The target is a spore coat protein U domain-containing protein from Deinococcus. The site, approached here by a nanobody (VHH), is a patch of strands and adjoining loops that mixes small and nonpolar side chains with polar and charged ones.

Target sequence: MFRVPAILFALVLGQSSAQCVITQAQVDMPTYSALRATTGTLAVRIECRTPQDTARLWLEGPGLSATPDSTLSLTVYSAASRNVQGAAPLSLTIDQGLPLLNGLPVTGSQTLRFALIAQAGQWVPVGSYTQPLTLSLRPSLP

Starting nanobody: DVQLQASGGGSVQAGGSLRLSCVASQNLDGDWAMGWYRQVPGSQRERVALIAGDLPFYAGSVEGRFTISRDNAKNSIYLQMNNLKPEDSAVYYCRAKRNRAYWGQGTQVTVSS

Backbone model:
Amino acid sequence: MFRVPAILFALVLGQSSAQCVITQAQVDMPTYSALRATTGTLAVRIECRTPQDTARLWLEGPGLSATPDSTLSLTVYSAASRNVQGAAPLSLTIDQGLPLLNGLPVTGSQTLRFALIAQAGQWVPVGSYTQPLTLSLRPSLP
Amino acid sequence: DVQLQASGGGSVQAGGSLRLSCVASQNLDGDWAMGWYRQVPGSQRERVALIAGDLPFYAGSVEGRFTISRDNAKNSIYLQMNNLKPEDSAVYYCRAKRNRAYWGQGTQVTVSS
């Protein structure tokens, strides 16, 4: 029996391009346990007017940083510990997420799915871990 | 050290199927992200499929045609490849990662028109 932090993401849908829009964005992340890795999903549904329409998908917010292997690192603090000096954060990776920092190209309607992985061995305070992140579509302009 | 042995490659006509297998030298439980990558000469290796925990993830070009699965009792992962196309021709590599990544030897898949 183990005490575990709960991971909650707040996603804000930002601006959509004239040709494509985000119609759904969902994070599904189980309760974290330091005893084994926890895996979840970020799913983004994009609808475009034609199969040839293009846009770029961006993810922005605090705690994001580039890591090797096309991954994107995210550092999250609990709401209870955000202002507590020395409080340990929870780290996650977004597999294949690195292009989101520079605008991931999208052509036509699709659902994009990214693995969210919180590695085992993170001994963080019990509580809710919330990170405000913004997804947006921007035009593919020269 | 984790050693990975990939097998199951071969030649097949377009529309055919192949099943790749990758056997690990030790138990790889849910803490390991296991995946298949492929490489065409002159290109970078691309991820085809990943299984992390019990969740599968696929490259868009193979979604609906390929299925990754894990059998922990046999220390193995599999890639079922259906409706193969000539553009699926490549050397396929399995990969196991917890912190450091370990790679298997490649297995050639050739799909002819």

Residues are numbered sequentially along each chain, not by an antibody scheme. However reasonable they look, all structures and binding effects here are computed, not measured.

In the starting model, the binder's CDR2 lies across the strands: Leu50 rests on target Asp95, Ala52 and Leu55 on target Thr39, and Phe57 on target Thr41, Phe114 and Ala115. Binder Asp31 meets the target loop at Arg36 and Ala37, while binder Arg47 and Lys97 form salt bridges with target Asp95 and Asp69, respectively. Each design is made from, and compared with, the best so far, called the incumbent.

## Design 1: G30S

The CDR1 substitution G30S is predicted to improve binding. Glycine only grazes target Ala37, whereas serine hydrogen-bonds to target Arg36, so the added hydroxyl probably helps secure this loop. The backbone of binder Pro56 also gains a hydrogen bond to target Arg113. G30S is carried forward.

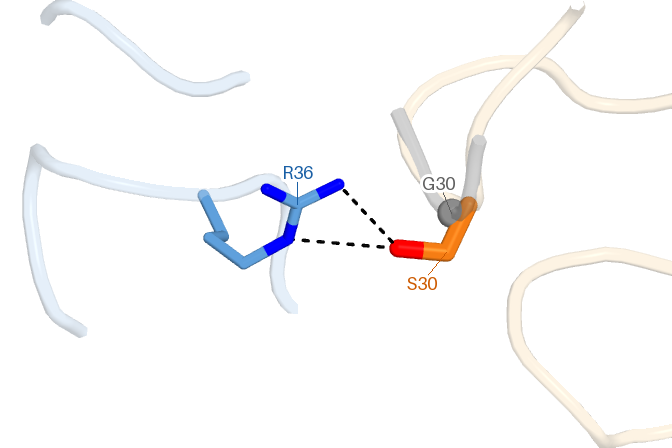
G30S beside target Arg36, with the old side chain in gray, the new one in orange and the target in blue. Each close-up shows one of several predicted models, with close polar atoms joined by dashes; some don't hold up in repeat predictions, and the text doesn't count them.

## Design 2: F57E

With F57E in CDR2, predicted affinity falls sharply. The incumbent's ring lies against target Thr41, Arg113, Phe114 and Ala115, but the variant cannot be placed reliably. Glutamate is presumably a poor replacement for a broad nonpolar surface, even with an arginine nearby. Phe57 stays.

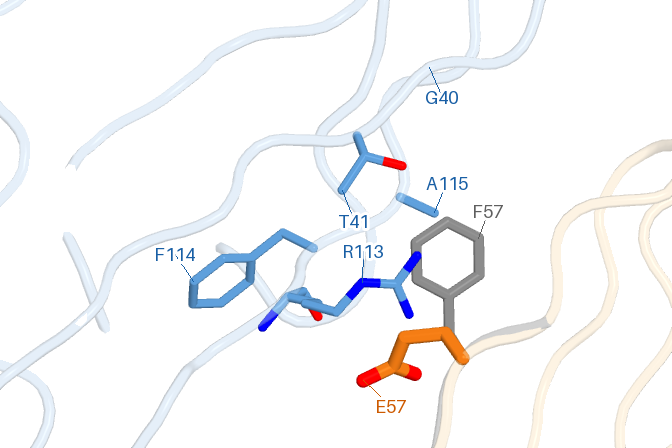
F57E laid onto the incumbent's pose, near target Thr41, Arg113, Phe114 and Ala115.

## Design 3: D31N/P56T

D31N/P56T is more likely to bind, by the model. In CDR1, Asn31 keeps aspartate's hydrogen bond to the backbone of target Ala37, though it gives up the packing against that residue and target Arg36. In CDR2, Thr56 makes the same backbone hydrogen bond to target Arg113 as proline. These contacts do not explain the gain, and this design alone cannot assign it to either substitution. Both join the incumbent.

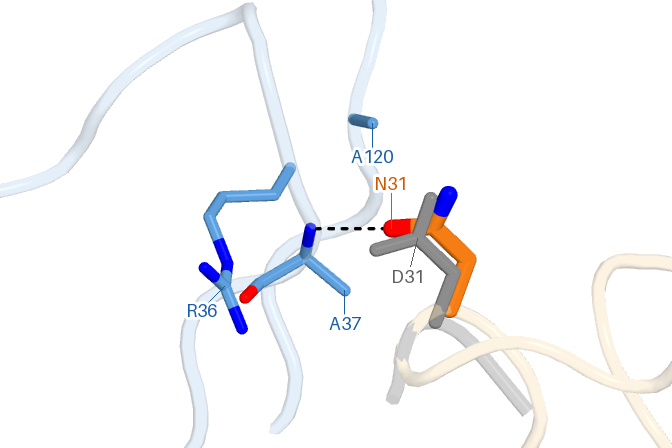
D31N with target Arg36, Ala37 and Ala120.

## Design 4: L50S

L50S, in CDR2, is predicted to impair binding severely. Leucine leans on target Asp95, and with serine no dependable complex emerges. The shorter side chain may fail to reach the strand and leave a gap. The incumbent keeps Leu50.

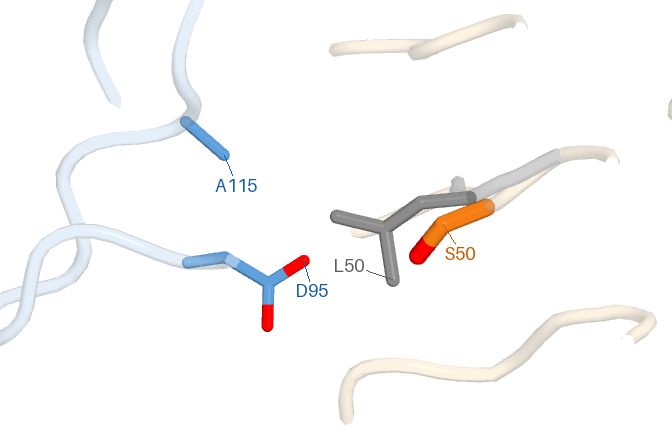
L50S superimposed on the incumbent's pose, with target Asp95 and Ala115.

## Design 5: N31D

Predicted affinity is lower with N31D, which restores the original CDR1 residue while leaving Thr56 in place. Aspartate regains its packing against target Arg36 and Ala37 and still hydrogen-bonds to the Ala37 backbone, so added contact need not help. A neutral amide may be cheaper to shield from water here than a carboxylate. Asn31 is retained.

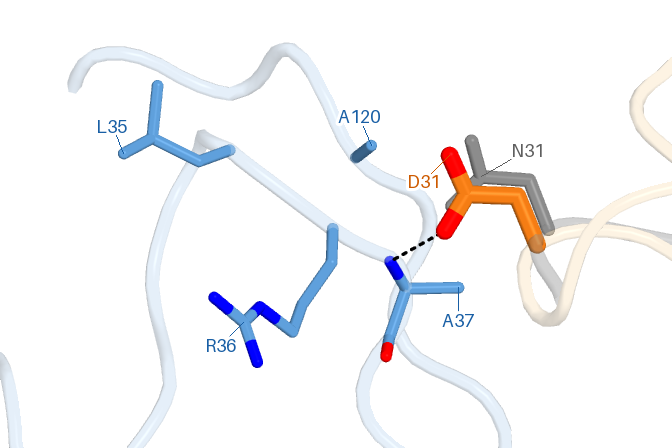
N31D among target Leu35, Arg36, Ala37 and Ala120.

## Design 6: T56D/R95K/N99S

By the model, T56D/R95K/N99S is far less likely to bind. In the incumbent, the Thr56 backbone bonds to target Arg113, CDR3's Arg95 forms a salt bridge with target Asp95, and binder Asn99 brushes target Gln119. The variant has no trustworthy pose. Lysine keeps the charge but may miss arginine's hydrogen-bonding geometry, although either other substitution could be responsible. None is kept.

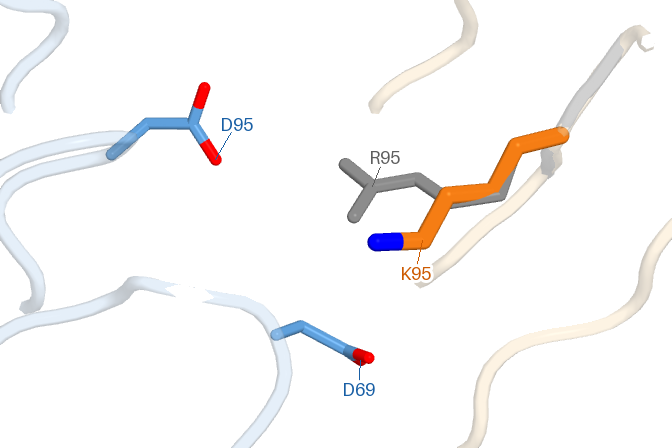
R95K laid onto the incumbent's pose, with target Asp69 and Asp95.

## Design 7: S30D/L50V/F57D

Predicted affinity falls steeply with S30D/L50V/F57D. The substitutions replace the serine bonded to target Arg36, the leucine against target Asp95 and the ring over target Phe114 and its neighbors, and no clear binding arrangement remains. Trading that ring for a carboxylate echoes F57E, but the effects cannot be separated. The incumbent stands.

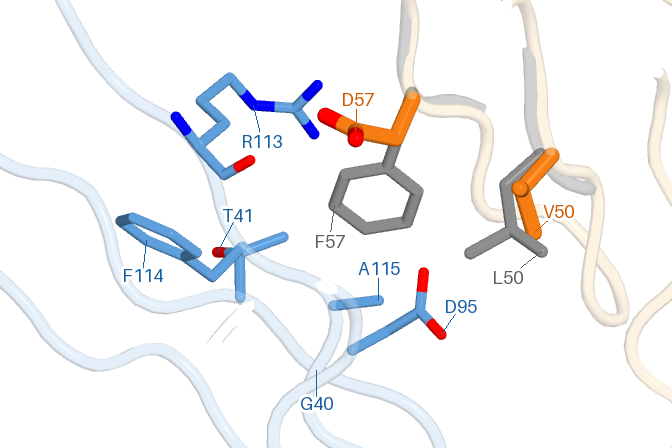
F57D and L50V overlaid on the incumbent's pose, near target Thr41, Asp95, Arg113, Phe114 and Ala115.

## Design 8: A33S/L50Q/G53T

With A33S/L50Q/G53T, predicted affinity rises. In CDR2, Gln50 hydrogen-bonds to target Asp95, where leucine only packed. Thr53 sits against target Ala37 and Thr39 and hydrogen-bonds to the latter, which glycine scarcely reached. In CDR1, Ser33 stays peripheral, adding a light touch on target Asp95 to alanine's on target Ile117.

Elsewhere, binder Asn31 gains a backbone hydrogen bond with target Gln119, and framework Tyr37 packs against and bonds to target Gln96. The salt bridges of binder Arg47 and Lys97 disappear, as does the bond from binder Thr56 to target Arg113. The new polar fit seems to outweigh these losses, though no single substitution can be credited. All three are carried forward.

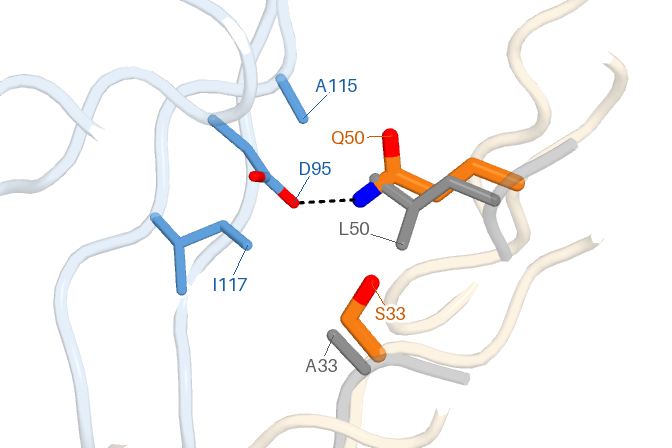
L50Q and A33S with target Asp95, Ala115 and Ile117.

## Design 9: T53D/R95L/N99Y

T53D/R95L/N99Y is predicted to impair binding greatly. The model finds no convincing placement for it. Aspartate puts a charge where binder Thr53 fits against target Ala37 and Thr39, and leucine cannot make binder Arg95's salt bridge to target Asp95. Either could be costly, as could tyrosine's bulk, even though binder Asn99 has no persistent contact. The set is dropped.

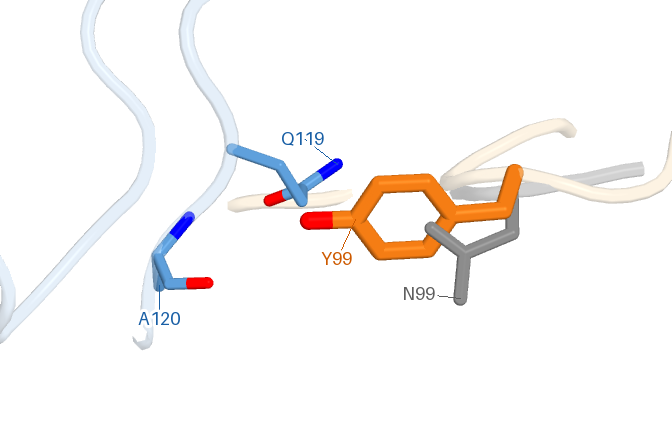
N99Y laid onto the incumbent's pose, beside target Gln119 and Ala120.

## Design 10: S33Y

S33Y in CDR1 leaves predicted affinity much lower. Tyrosine presses against target Asp95 and Ile117, which serine only skims, but binder Thr53 loses its packing on target Thr39. The large ring may prop the neighboring CDR2 away from its seat. Ser33 remains.

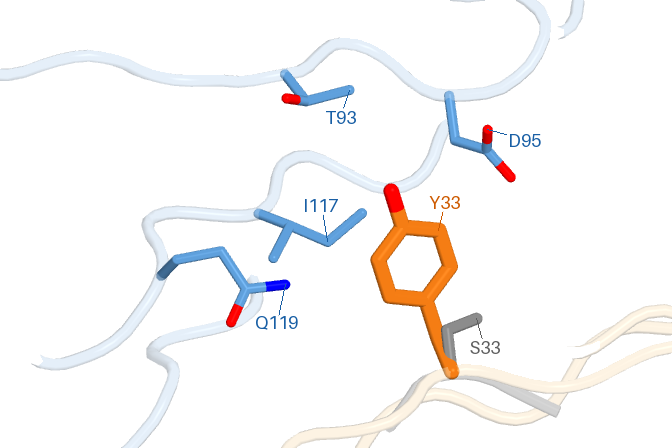
S33Y with target Thr93, Asp95, Ile117 and Gln119.

## Design 11: R98Q

The CDR3 substitution R98Q makes the nanobody much less likely to bind, by the model. Arg98 has a backbone hydrogen bond with target Gln119, and the variant yields no reliable complex. Glutamine could in principle keep such a bond, so the contacts do not explain the loss. Arg98 is kept.

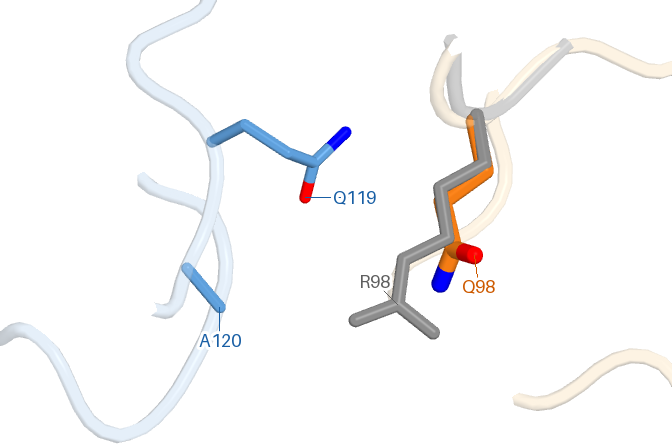
R98Q superimposed on the incumbent's pose, with target Gln119 and Ala120.

## Design 12: T53R/F57Q

Predicted affinity is far lower for T53R/F57Q. Both CDR2 residues rest on target Thr39 in the incumbent, with Phe57 also covering target Thr41 and Arg113 through Ala115. The variant's placement is uncertain. Arginine may be too large for threonine's niche and glutamine too polar to replace the ring, but neither is tested alone. Both are discarded.

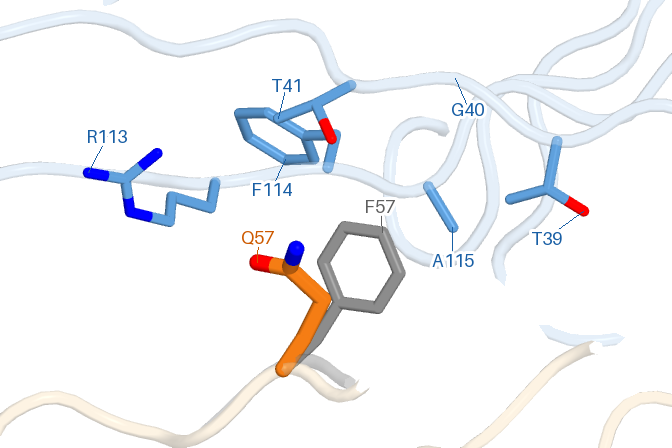
F57Q overlaid on the incumbent's pose, near target Thr39, Thr41, Arg113, Phe114 and Ala115.

## Design 13: T53V

T53V, which swaps a hydroxyl for a methyl group in CDR2, is predicted to impair binding strongly. Threonine's contacts with target Ala37 and Thr39 vanish, and valine makes no lasting ones of its own. The binder shifts, losing the hydrogen bonds from its Asn31 to target Gln119 and its Tyr37 to target Gln96, along with Ala52's packing on target Thr39. Since valine and threonine are similar in shape, the hydroxyl's bond to target Thr39 probably helps set the pose. Thr53 stays.

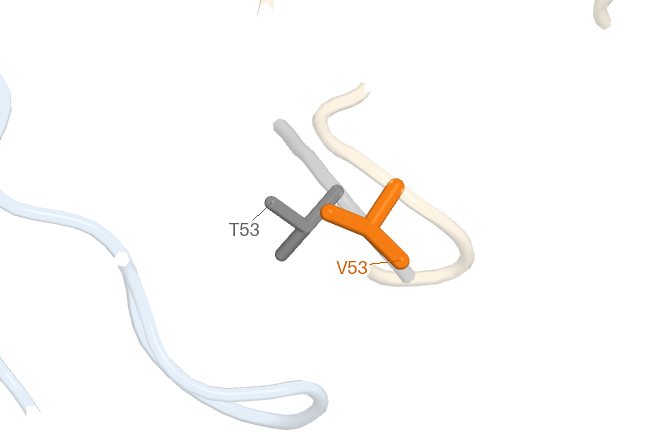
T53V, with the earlier binder laid onto the new pose and no target residue near enough to draw.

## Design 14: F57V/R100Y

With F57V/R100Y, predicted affinity falls a long way. Phe57 spreads over the target strands, while CDR3's Arg100 makes only glancing contact with target Asp69. No firm pose is found for the variant. Valine, though nonpolar, may be too small to cover the ring's patch, but R100Y could also contribute. The incumbent is unchanged.

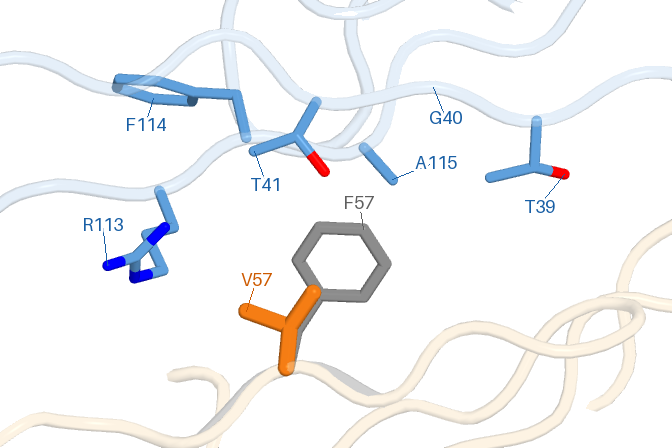
F57V laid onto the incumbent's pose, near target Thr39, Thr41, Arg113, Phe114 and Ala115.

## Design 15: K97Q

By the model, the CDR3 variant K97Q is far less likely to bind. In the incumbent, Lys97 no longer pairs with target Asp69 and just grazes target Thr71, yet glutamine leaves the pose unresolved. So faint a contact does not account for this, though longer-range attraction to target Asp69 and Asp95 might. Lys97 is retained.

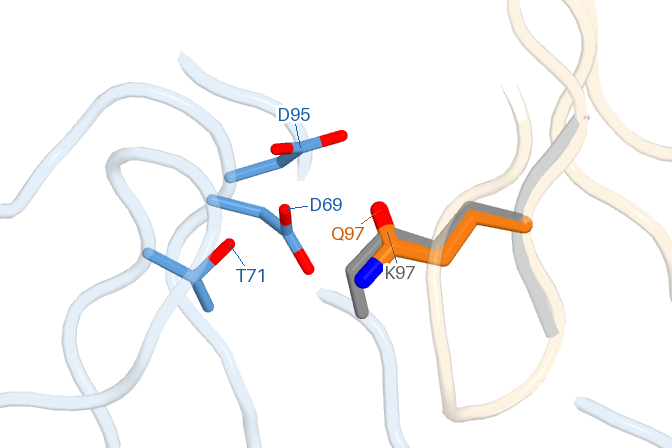
K97Q superimposed on the incumbent's pose, with target Asp69, Thr71 and Asp95.

## What the target wants

The best overall is design 8, which carries G30S/D31N/A33S/L50Q/G53T/P56T. Its interface is modelled with confidence, and its predicted affinity is far higher than the starting nanobody's.

Final sequence: DVQLQASGGGSVQAGGSLRLSCVASQNLDSNWSMGWYRQVPGSQRERVAQIATDLTFYAGSVEGRFTISRDNAKNSIYLQMNNLKPEDSAVYYCRAKRNRAYWGQGTQVTVSS

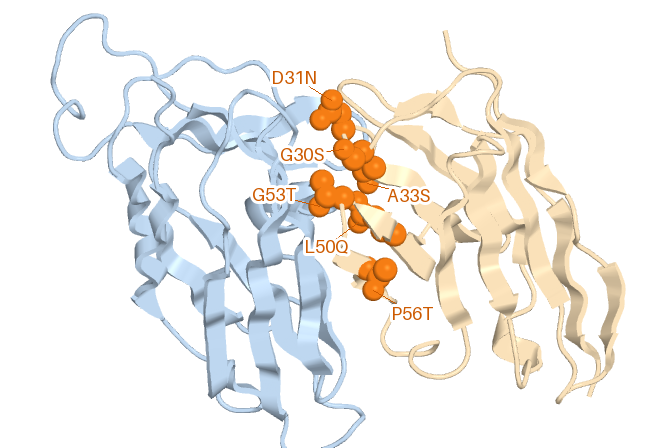
The whole final complex, with the target pale blue, the binder pale orange and the side chains that differ from the start as orange spheres.

The predictions favor a CDR2 that combines packing with well-placed hydrogen bonds. That means an aromatic ring at binder position 57 over target Thr41, Phe114 and Ala115, and a threonine at 53 bonded to target Thr39, flanked by binder Ala52 and Leu55. Position 50 appears to need enough length to reach target Asp95, as leucine and glutamine do.

Around this core, they favor serine at binder position 30, a neutral amide at 31 and a small residue at 33. Framework Tyr37 and Arg47 add hydrogen bonds to target Gln96 and the Arg113 backbone, and binder Ala101 meets target Asp69. CDR3 fares best with its positive residues intact: Lys97 and Arg98 each matter individually, and Arg95, changed only in combination, pairs with target Asp95.

The predictions argue against replacing the binder's ring at 57, shortening 50, removing the hydroxyl at 53, putting a bulky ring at 33, or neutralizing 97 or 98.